The binder covers a patch of the arsenate reductase ArsC from Gammaproteobacteria where short helical stretches run into neighboring loops. The helices present acidic side chains, while the loops offer exposed backbone and small or nonpolar residues. All structures and binding effects described here come from computational prediction, not from experiment.

Target sequence: MMSKPHLIFICTENSARSLMAEAIAKHNFGDRFEVASAGTDPQHPDIRAMEAIKRHGLSVEGLRSKSLDEFAGLTMEYAIILCSKAKQECSEGLPAKHIMAWDFPDPKLGASDKAYDTTMHELSERIKMFVLLYDKQRSDKP

Starting binder, a 114-residue nanobody: DVQLQESGGGLVQAGGSLRLSCAASGSVSSLKGMGWWRQAPGKEREFVARITKSGRTSLADSVKGRFTISIDSAENTLALQMNRLKPEDTAVYYCFAYDTNVYWGQGTQVTVSS

The two are predicted to dock like this:
């Protein structure tokens, strides 16, 4: 019996983008992946990000800002970096089989809540595509 | 195919110091970092400290200001300097190293008496 692969989303603060990604992936694909998020310099969850997650019908239960170091003892199947600033620290900071970068703008720098909703939508679409490709690759192998 | 050998554990009185060492051998050129976890009796393992190949260090809040992690990259020898030890620091200390995989040492006992 194969255990679920670990999928981790990383940005610098683990306050908005990576928490949004964790919530989306847990809701839609948590039966497929052990989903987490972390930061290279964790802060606190962004209140506007938490509200955006709720507006999109997702749970915020269990979401917290966490250090990358909490995961150093686990091998990640995929580590997905959501901001370019974190790339070097992520590649050295944890064991991961595949490291990918999906550089997303920081919604905190946007002028309105619309930036947060846009980020939720774009992350949802990108995660869906990622899982479809992941499934296709595994179904094409004996 | 990385082997880790810890040394330096032992018994010390509260307020004292110990220095742990961990020698890495085998396929060490691909390592991304090394560090220490610890496990006290009846508790889950807890992160202590990590140093990356580029020299960036991270320490658990419970040991910041008391513990220092370092590595001699030429010898692939990791050190953990533990100062102002408390009974709560009593645990088996495990060296770990990683590339895409994680490698563990056998552990070394640290006991801090009050």
């Amino acid at each position: 019996m194969m255990s679920k692969p670990h999928l981790i989303f990383i940005c610098t603060e683990n306050s908005a983008r990576s928490l949004m990604a964790e919530a989306i992936a847990k809701h839609n694909f948590g039966d497929r992946f052990e989903v987490a998020s972390a930061g290279t310099d964790p802060q606190h969850p962004d209140i506007r990000a938490m509200e955006a997650i709720k507006r999109h019908g997702l749970s915020v239960e269990g979401l917290r800002s966490k250090s990358l170091d909490e995961f150093a003892g686990l091998t990640m199947e995929y580590a997905i970096i959501l901001c370019s600033k974190a790339k070097q620290e992520c590649s050295e900071g944890l064991p991961a089989k595949h490291i990918m970068a999906w550089d997303f703008p920081d919604p905190k720098l946007g002028a309105s809540d619309k930036a947060y909703d846009t980020t939720m939508h774009e992350l949802s679409e990108r995660i869906k595509m990622f899982v479809l490709l992941y499934d296709k690759q595994r179904s094409d192998k004996p | 195919d990385v082997q880790l050998q810890e040394s330096g554990g032992g018994l010390v009185q509260a307020g004292g110091s110990l220095r742990l060492s961990c020698a890495a051998s085998g396929s060490v050129s691909s390592l991304k970092g090394m560090g220490w976890w610890r496990q006290a009796p009846g508790k889950e393992r807890e992160f202590v400290a990590r140093i990356t190949k580029s020299g960036r260090t991270s320490l658990a809040d419970s040991v910041k200001g008391r513990f220092t992690i370092s590595i001699d990259s030429a010898e692939n020898t990791l050190a953990l300097q533990m100062n102002r030890l408390k009974p709560e620091d009593t645990a088996v200390y495990y060296c770990f190293a990683y590339d895409t995989n994680v490698y563990w040492g056998q552990g070394t006992q640290v006991t801090v008496s009050s």

Residues are numbered sequentially along each chain, not by an antibody scheme. Initially, the binder's CDR2 faces target Asp69, Glu89, Glu92 and Gly93, and Lys32 in CDR1 reaches target Ser91. CDR3 and the framework cover the target's Ala72–Leu74 loop, with CDR3 extending to Pro95. Each variant is compared with its parent, the best design up to that point.

## Variant 1: T100W

Taken on its own, T100W appears to disfavor binding in the model. Thr100 in CDR3 only grazes target Thr75, Pro95 and Ala96, and with tryptophan there the binder cannot be placed reliably. The indole may be too bulky for this edge of the interface.

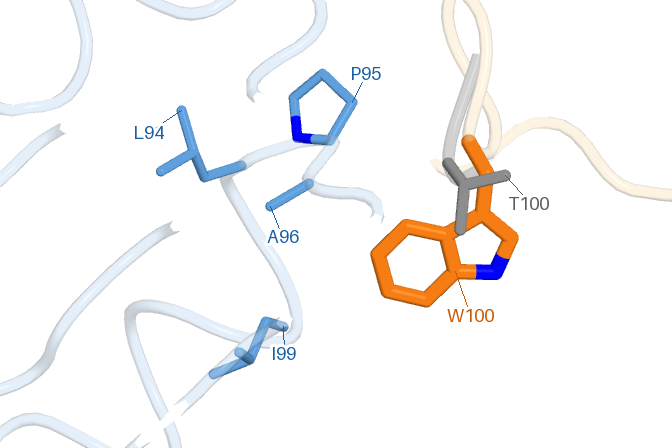
T100W near target Leu94, Pro95, Ala96 and Ile99, with the old side chain gray, the new one orange and target residues blue. These views use one predicted model apiece and draw its polar contacts as dashes; the discussion ignores those that don't recur across predictions.

## Variant 2: S58K

With S58K, predicted binding deteriorates relative to the parent. Ser58 in CDR2 rests against target Asp69 and hydrogen-bonds to it, whereas the variant has no dependable bound structure. Lysine complements the aspartate's charge but is probably too long for such a close contact.

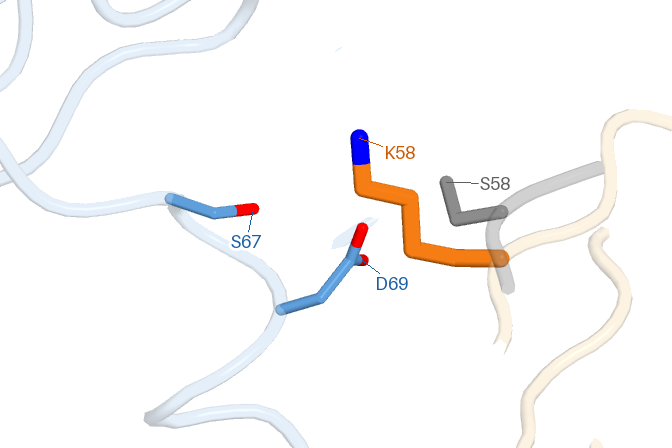
S58K beside target Ser67 and Asp69.

## Variant 3: N101K

For N101K, the computed change in binding is a decrease. Asn101 in CDR3 lies at the fringe of target Thr75 and Pro95, and lysine leaves the binding mode uncertain. Such faint contacts do not explain the loss, though added length or positive charge may be unfavorable here.

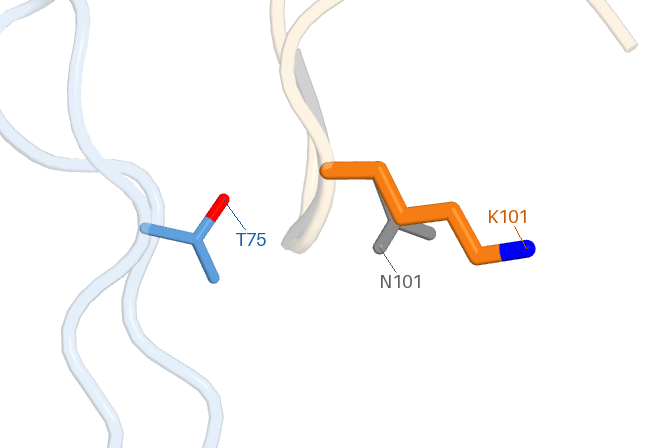
N101K beside target Thr75.

## Variant 4: T100S

The predicted effect of T100S on binding is neutral. Serine brushes target Thr75, Pro95 and Ala96 just as threonine does, so the methyl group seems dispensable. The parent keeps Thr100.

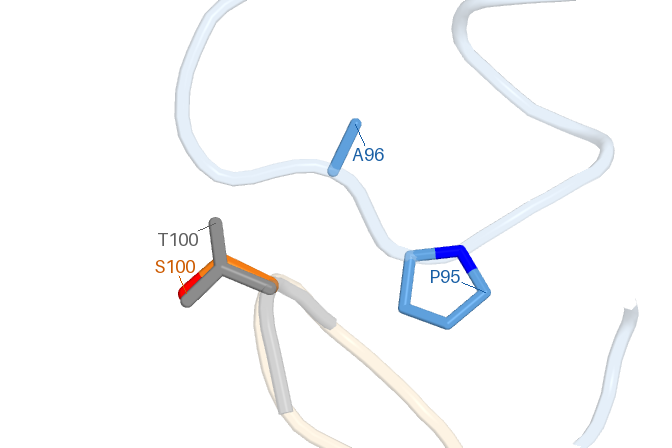
T100S near target Pro95 and Ala96.

## Variant 5: S54K

S54K, in CDR2, leaves modelled binding essentially unchanged. Ser54 hydrogen-bonds to target Glu92, while lysine lies against that residue without forming a salt bridge. The interactions may be of similar value, and Ser54 stays.

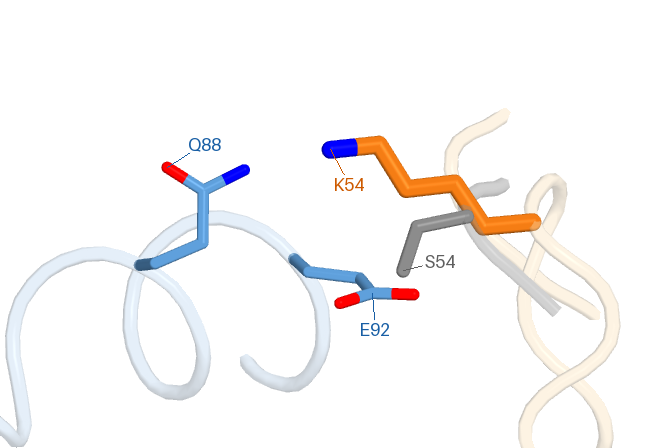
S54K with target Gln88 and Glu92.

## Variant 6: R56N

The R56N variant is expected to bind more weakly than the parent. Arg56 in CDR2 leans on target Glu89, and no convincing complex emerges with asparagine. The shorter side chain may fail to reach this helix.

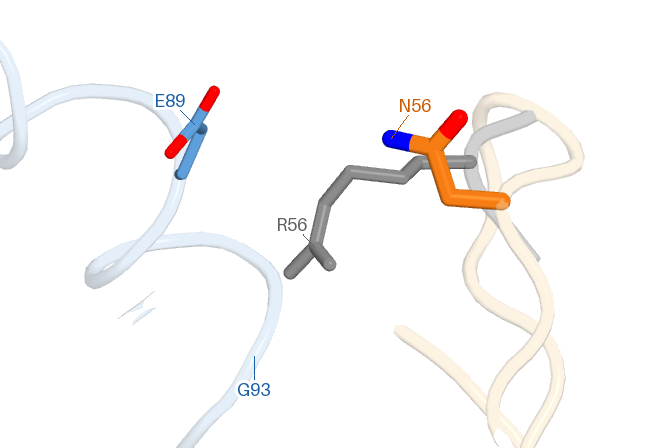
R56N with target Glu89 and Gly93.

## Variant 7: R56Y

By itself, R56Y appears to favor binding in the prediction. Tyrosine keeps the contact with target Glu89 and extends it to Gln88, suggesting that reach and surface matter more here than positive charge. Binder Ser54 gains hydrogen bonds to Gln88 and, through backbone, to Glu92, and binder Trp37 meets target Ala72. Binder Arg50, however, loses its hydrogen bond to the target's Gly93 backbone. This variant becomes the parent.

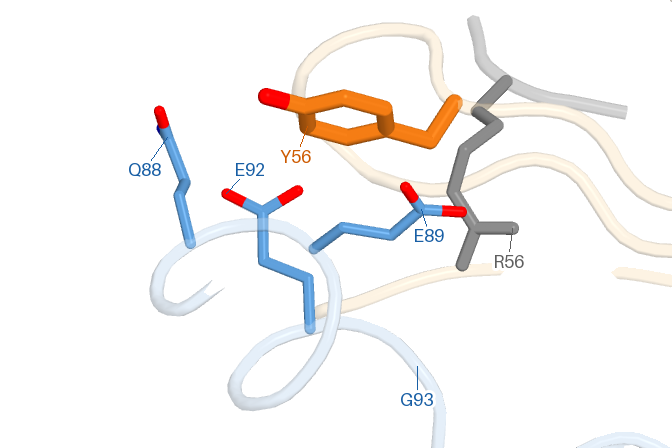
R56Y with target Gln88, Glu89, Glu92 and Gly93.

## Variant 8: T52Y

With T52Y, computed binding improves over the parent. Thr52 in CDR2 touches and hydrogen-bonds to target Glu92. Tyrosine gives up that bond but lies across Glu92 and Gly93, where the absence of a side chain plausibly leaves room for a flat ring.

Binder Arg50 settles against Gly93 and regains its bond to that backbone, and binder Val102 picks up contact with target Leu74. The recent gains at Trp37 and Ser54 disappear, so the benefit may partly reflect a reseated interface. T52Y is carried forward alongside R56Y.

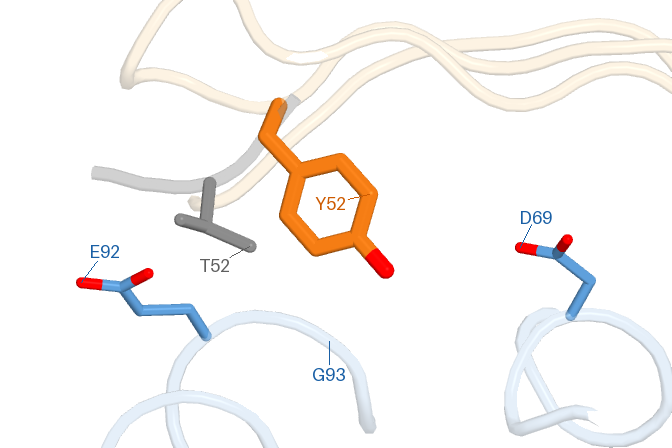
T52Y with target Asp69, Glu92 and Gly93.

## Variant 9: R50Q and Y98F

For R50Q and Y98F together, the predicted change in binding is a large decrease. Arg50 in CDR2 forms a salt bridge with target Asp69, hydrogen-bonds to the Gly93 backbone and touches Ala72. Tyr98 in CDR3 hydrogen-bonds to the target's Glu92 backbone and rests on Pro95. The mutations remove a charge and a hydroxyl, respectively, and no reliable complex remains. Their separate contributions cannot be resolved from this variant.

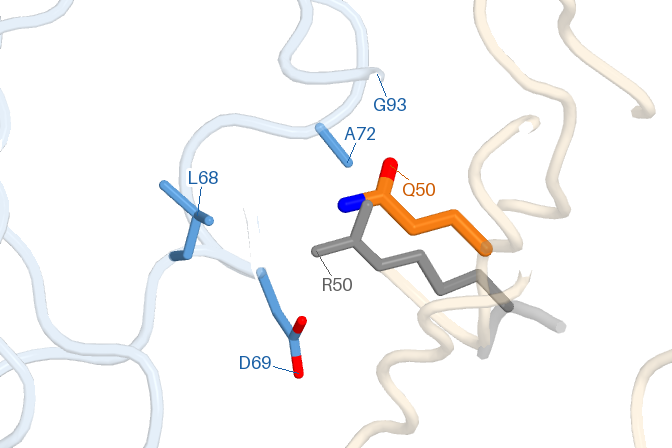
R50Q with target Leu68, Asp69, Ala72 and Gly93.

## Variant 10: V102I

The modelled effect of V102I on binding is strongly negative. Val102 in CDR3 nestles among target Gly73, Leu74 and Pro95, but with isoleucine the binder has no well-defined position. Both side chains are nonpolar and branched, so the likely problem is a lack of room for the extra carbon.

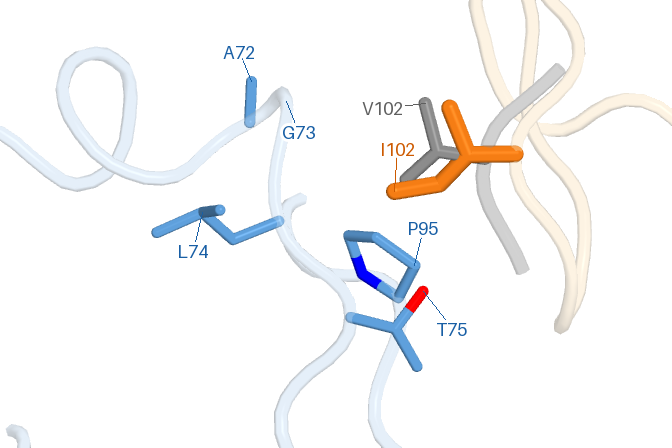
V102I with target Ala72, Gly73, Leu74, Thr75 and Pro95.

## Variant 11: R50L

R50L is predicted to hurt binding severely. Leucine can reproduce neither the arginine's salt bridge to target Asp69 nor its hydrogen bond to the Gly93 backbone, and the docking becomes uncertain. Changing position 50 is thus sufficient for a large loss even with Tyr98 intact.

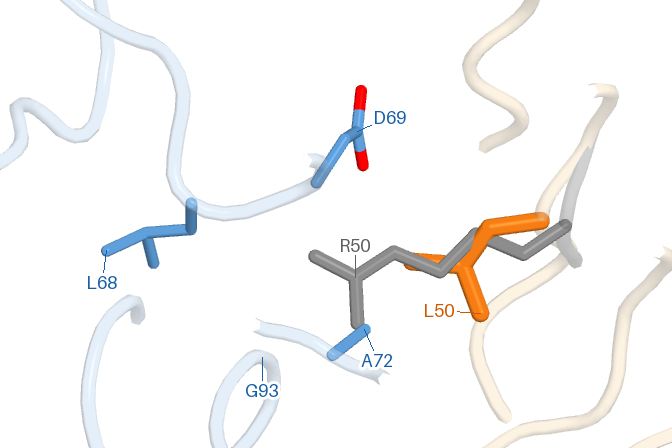
R50L laid onto the parent's pose, with target Leu68, Asp69, Ala72 and Gly93.

## Variant 12: S58N

One would expect the S58N variant to bind far more weakly than the parent. Ser58 hydrogen-bonds to target Asp69, and although asparagine is also a donor, it yields no trustworthy complex. Together with S58K, this suggests that the contact needs the short reach of a hydroxyl.

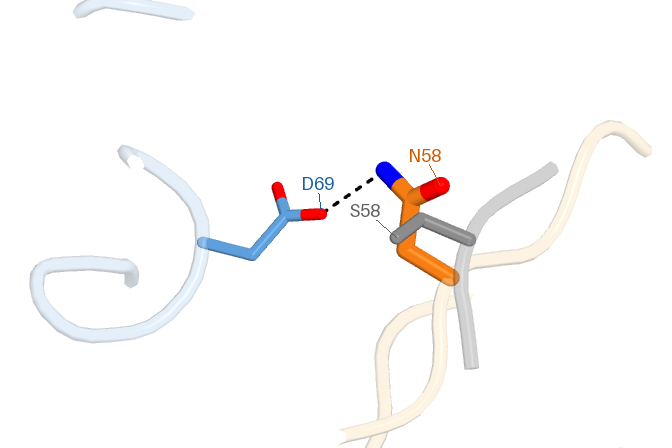
S58N beside target Asp69.

## Variant 13: Y56R and N101D

Taken together, Y56R and N101D appear to favor binding in the model. In this parent, which carries Tyr52, Tyr56 no longer makes a persistent target contact, and the restored arginine only skims Glu89. Asp101 is as marginal to target Thr75 and Pro95 as asparagine was, and binder Tyr52 loses contact with Gly93. The contacts do not explain the gain, and neither mutation can be credited alone. Both pass into the new parent.

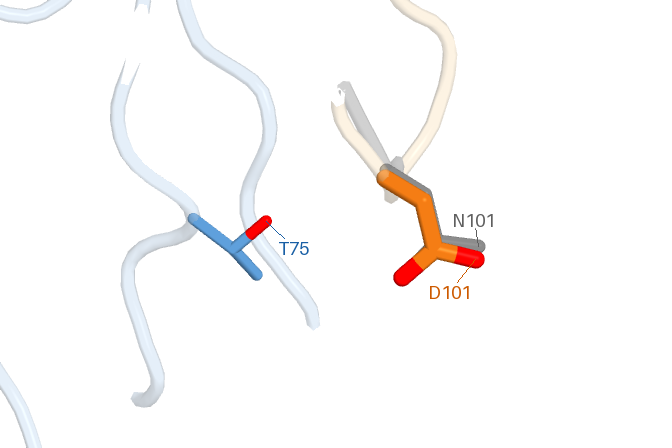
N101D beside target Thr75.

## Variant 14: V102T

With V102T, predicted binding declines against the parent. Threonine stays on target Gly73 and adds hydrogen bonds to Thr75, one involving backbone, but loses valine's contacts with Leu74 and Pro95. The nonpolar fit is apparently worth more than the new bonds.

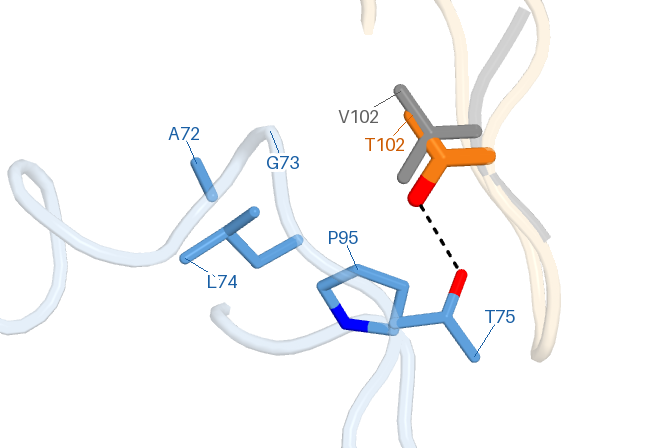
V102T with target Ala72, Gly73, Leu74, Thr75 and Pro95.

## Variant 15: K32G

For K32G, the computed change in binding is a steep drop. Lys32 hydrogen-bonds to the backbone of target Ser91, and with glycine the bound arrangement is unresolved. Loss of that bond is a likely cause, although glycine may also loosen CDR1.

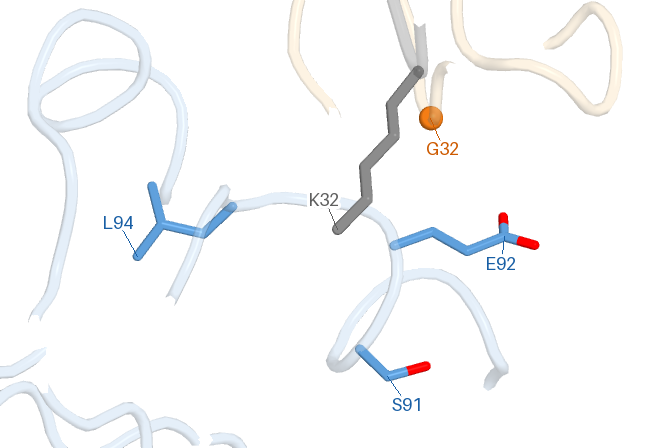
K32G with target Ser91, Glu92 and Leu94.

## Variant 16: R50Y

The predicted effect of R50Y on binding is sharply negative. Arg50 spans target Asp69 and the Gly93 backbone, whereas tyrosine supports no credible complex. Bulk and a hydroxyl seem unable to replace a charged group that engages both partners at once.

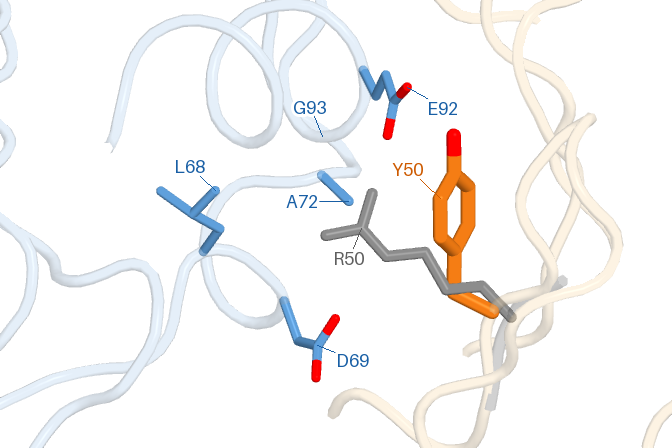
R50Y laid onto the parent's pose, with target Leu68, Asp69, Ala72, Glu92 and Gly93.

## Variant 17: Y52L

Y52L greatly weakens modelled binding. Tyr52 lies against target Glu92, and with leucine the binder finds no settled position. Leucine offers neither tyrosine's flat face nor the hydrogen bond of the original threonine, so hydrophobicity alone appears insufficient.

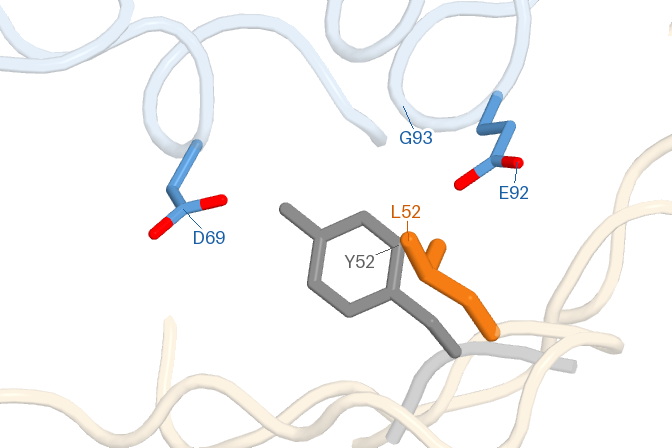
Y52L with target Asp69, Glu92 and Gly93.

## Variant 18: D99S

The D99S variant is expected to bind about as tightly as the parent. Either side chain at this CDR3 position makes only glancing contact with target Leu94, Pro95 and Ala96, so the charge seems to matter little. Asp99 is retained.

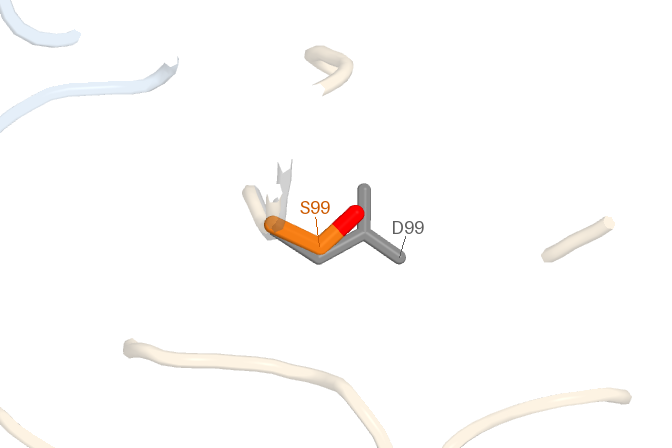
Close-up of D99S, with no target residue near enough to be drawn.

## Final design

The best design overall is variant 13, which differs from the start by T52Y and N101D, position 56 having returned to arginine. It is predicted to bind far better than the starting nanobody, and its interface is modelled with confidence.

Final sequence: DVQLQESGGGLVQAGGSLRLSCAASGSVSSLKGMGWWRQAPGKEREFVARIYKSGRTSLADSVKGRFTISIDSAENTLALQMNRLKPEDTAVYYCFAYDTDVYWGQGTQVTVSS

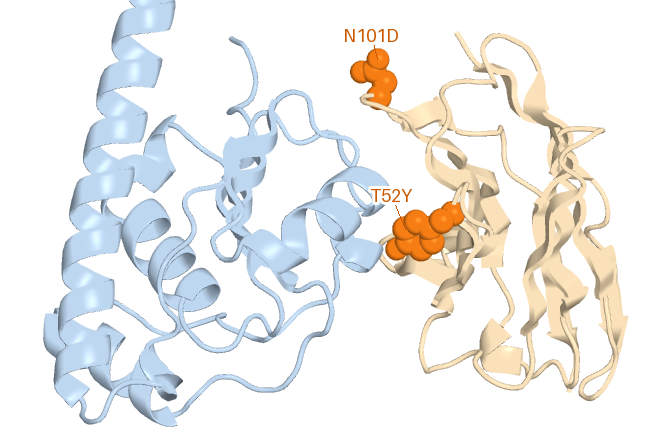
The final complex, with the target pale blue, the binder pale orange and side chains that differ from the start as orange spheres.

## What the target wants from a binder

The predictions favor precisely placed polar groups around a close-fitting nonpolar contact. On the binder, they call for arginine at position 50 to link target Asp69 with the Gly93 backbone, a small serine at 58 for Asp69, and lysine at 32 for the Ser91 backbone. Tyrosine is preferred at 52, against target Glu92, and valine at 102, against Gly73, Leu74 and Pro95.

Binder Tyr98 bonds to the target's Glu92 backbone and covers Leu94 and Pro95, while Trp37, Phe47, Phe96 and Trp104 line the target surface from Asp69 to Gly73. None of these is tested alone.

At the binder's rim, Lys54, Ser99 and Ser100 are tolerated without predicted gain. Position 56 accommodates arginine or tyrosine, depending on context, and Asp101 is favored only as tested, together with the return of Arg56.

The predictions argue against uncharged replacements at 50, longer side chains at 58, a larger or polar residue at 102, glycine at 32, leucine at 52, asparagine at 56 and tryptophan at 100. Although the patch is acidic, adding lysine at 54, 58 or 101 brings no predicted benefit, suggesting that positive charge helps only where the geometry suits it.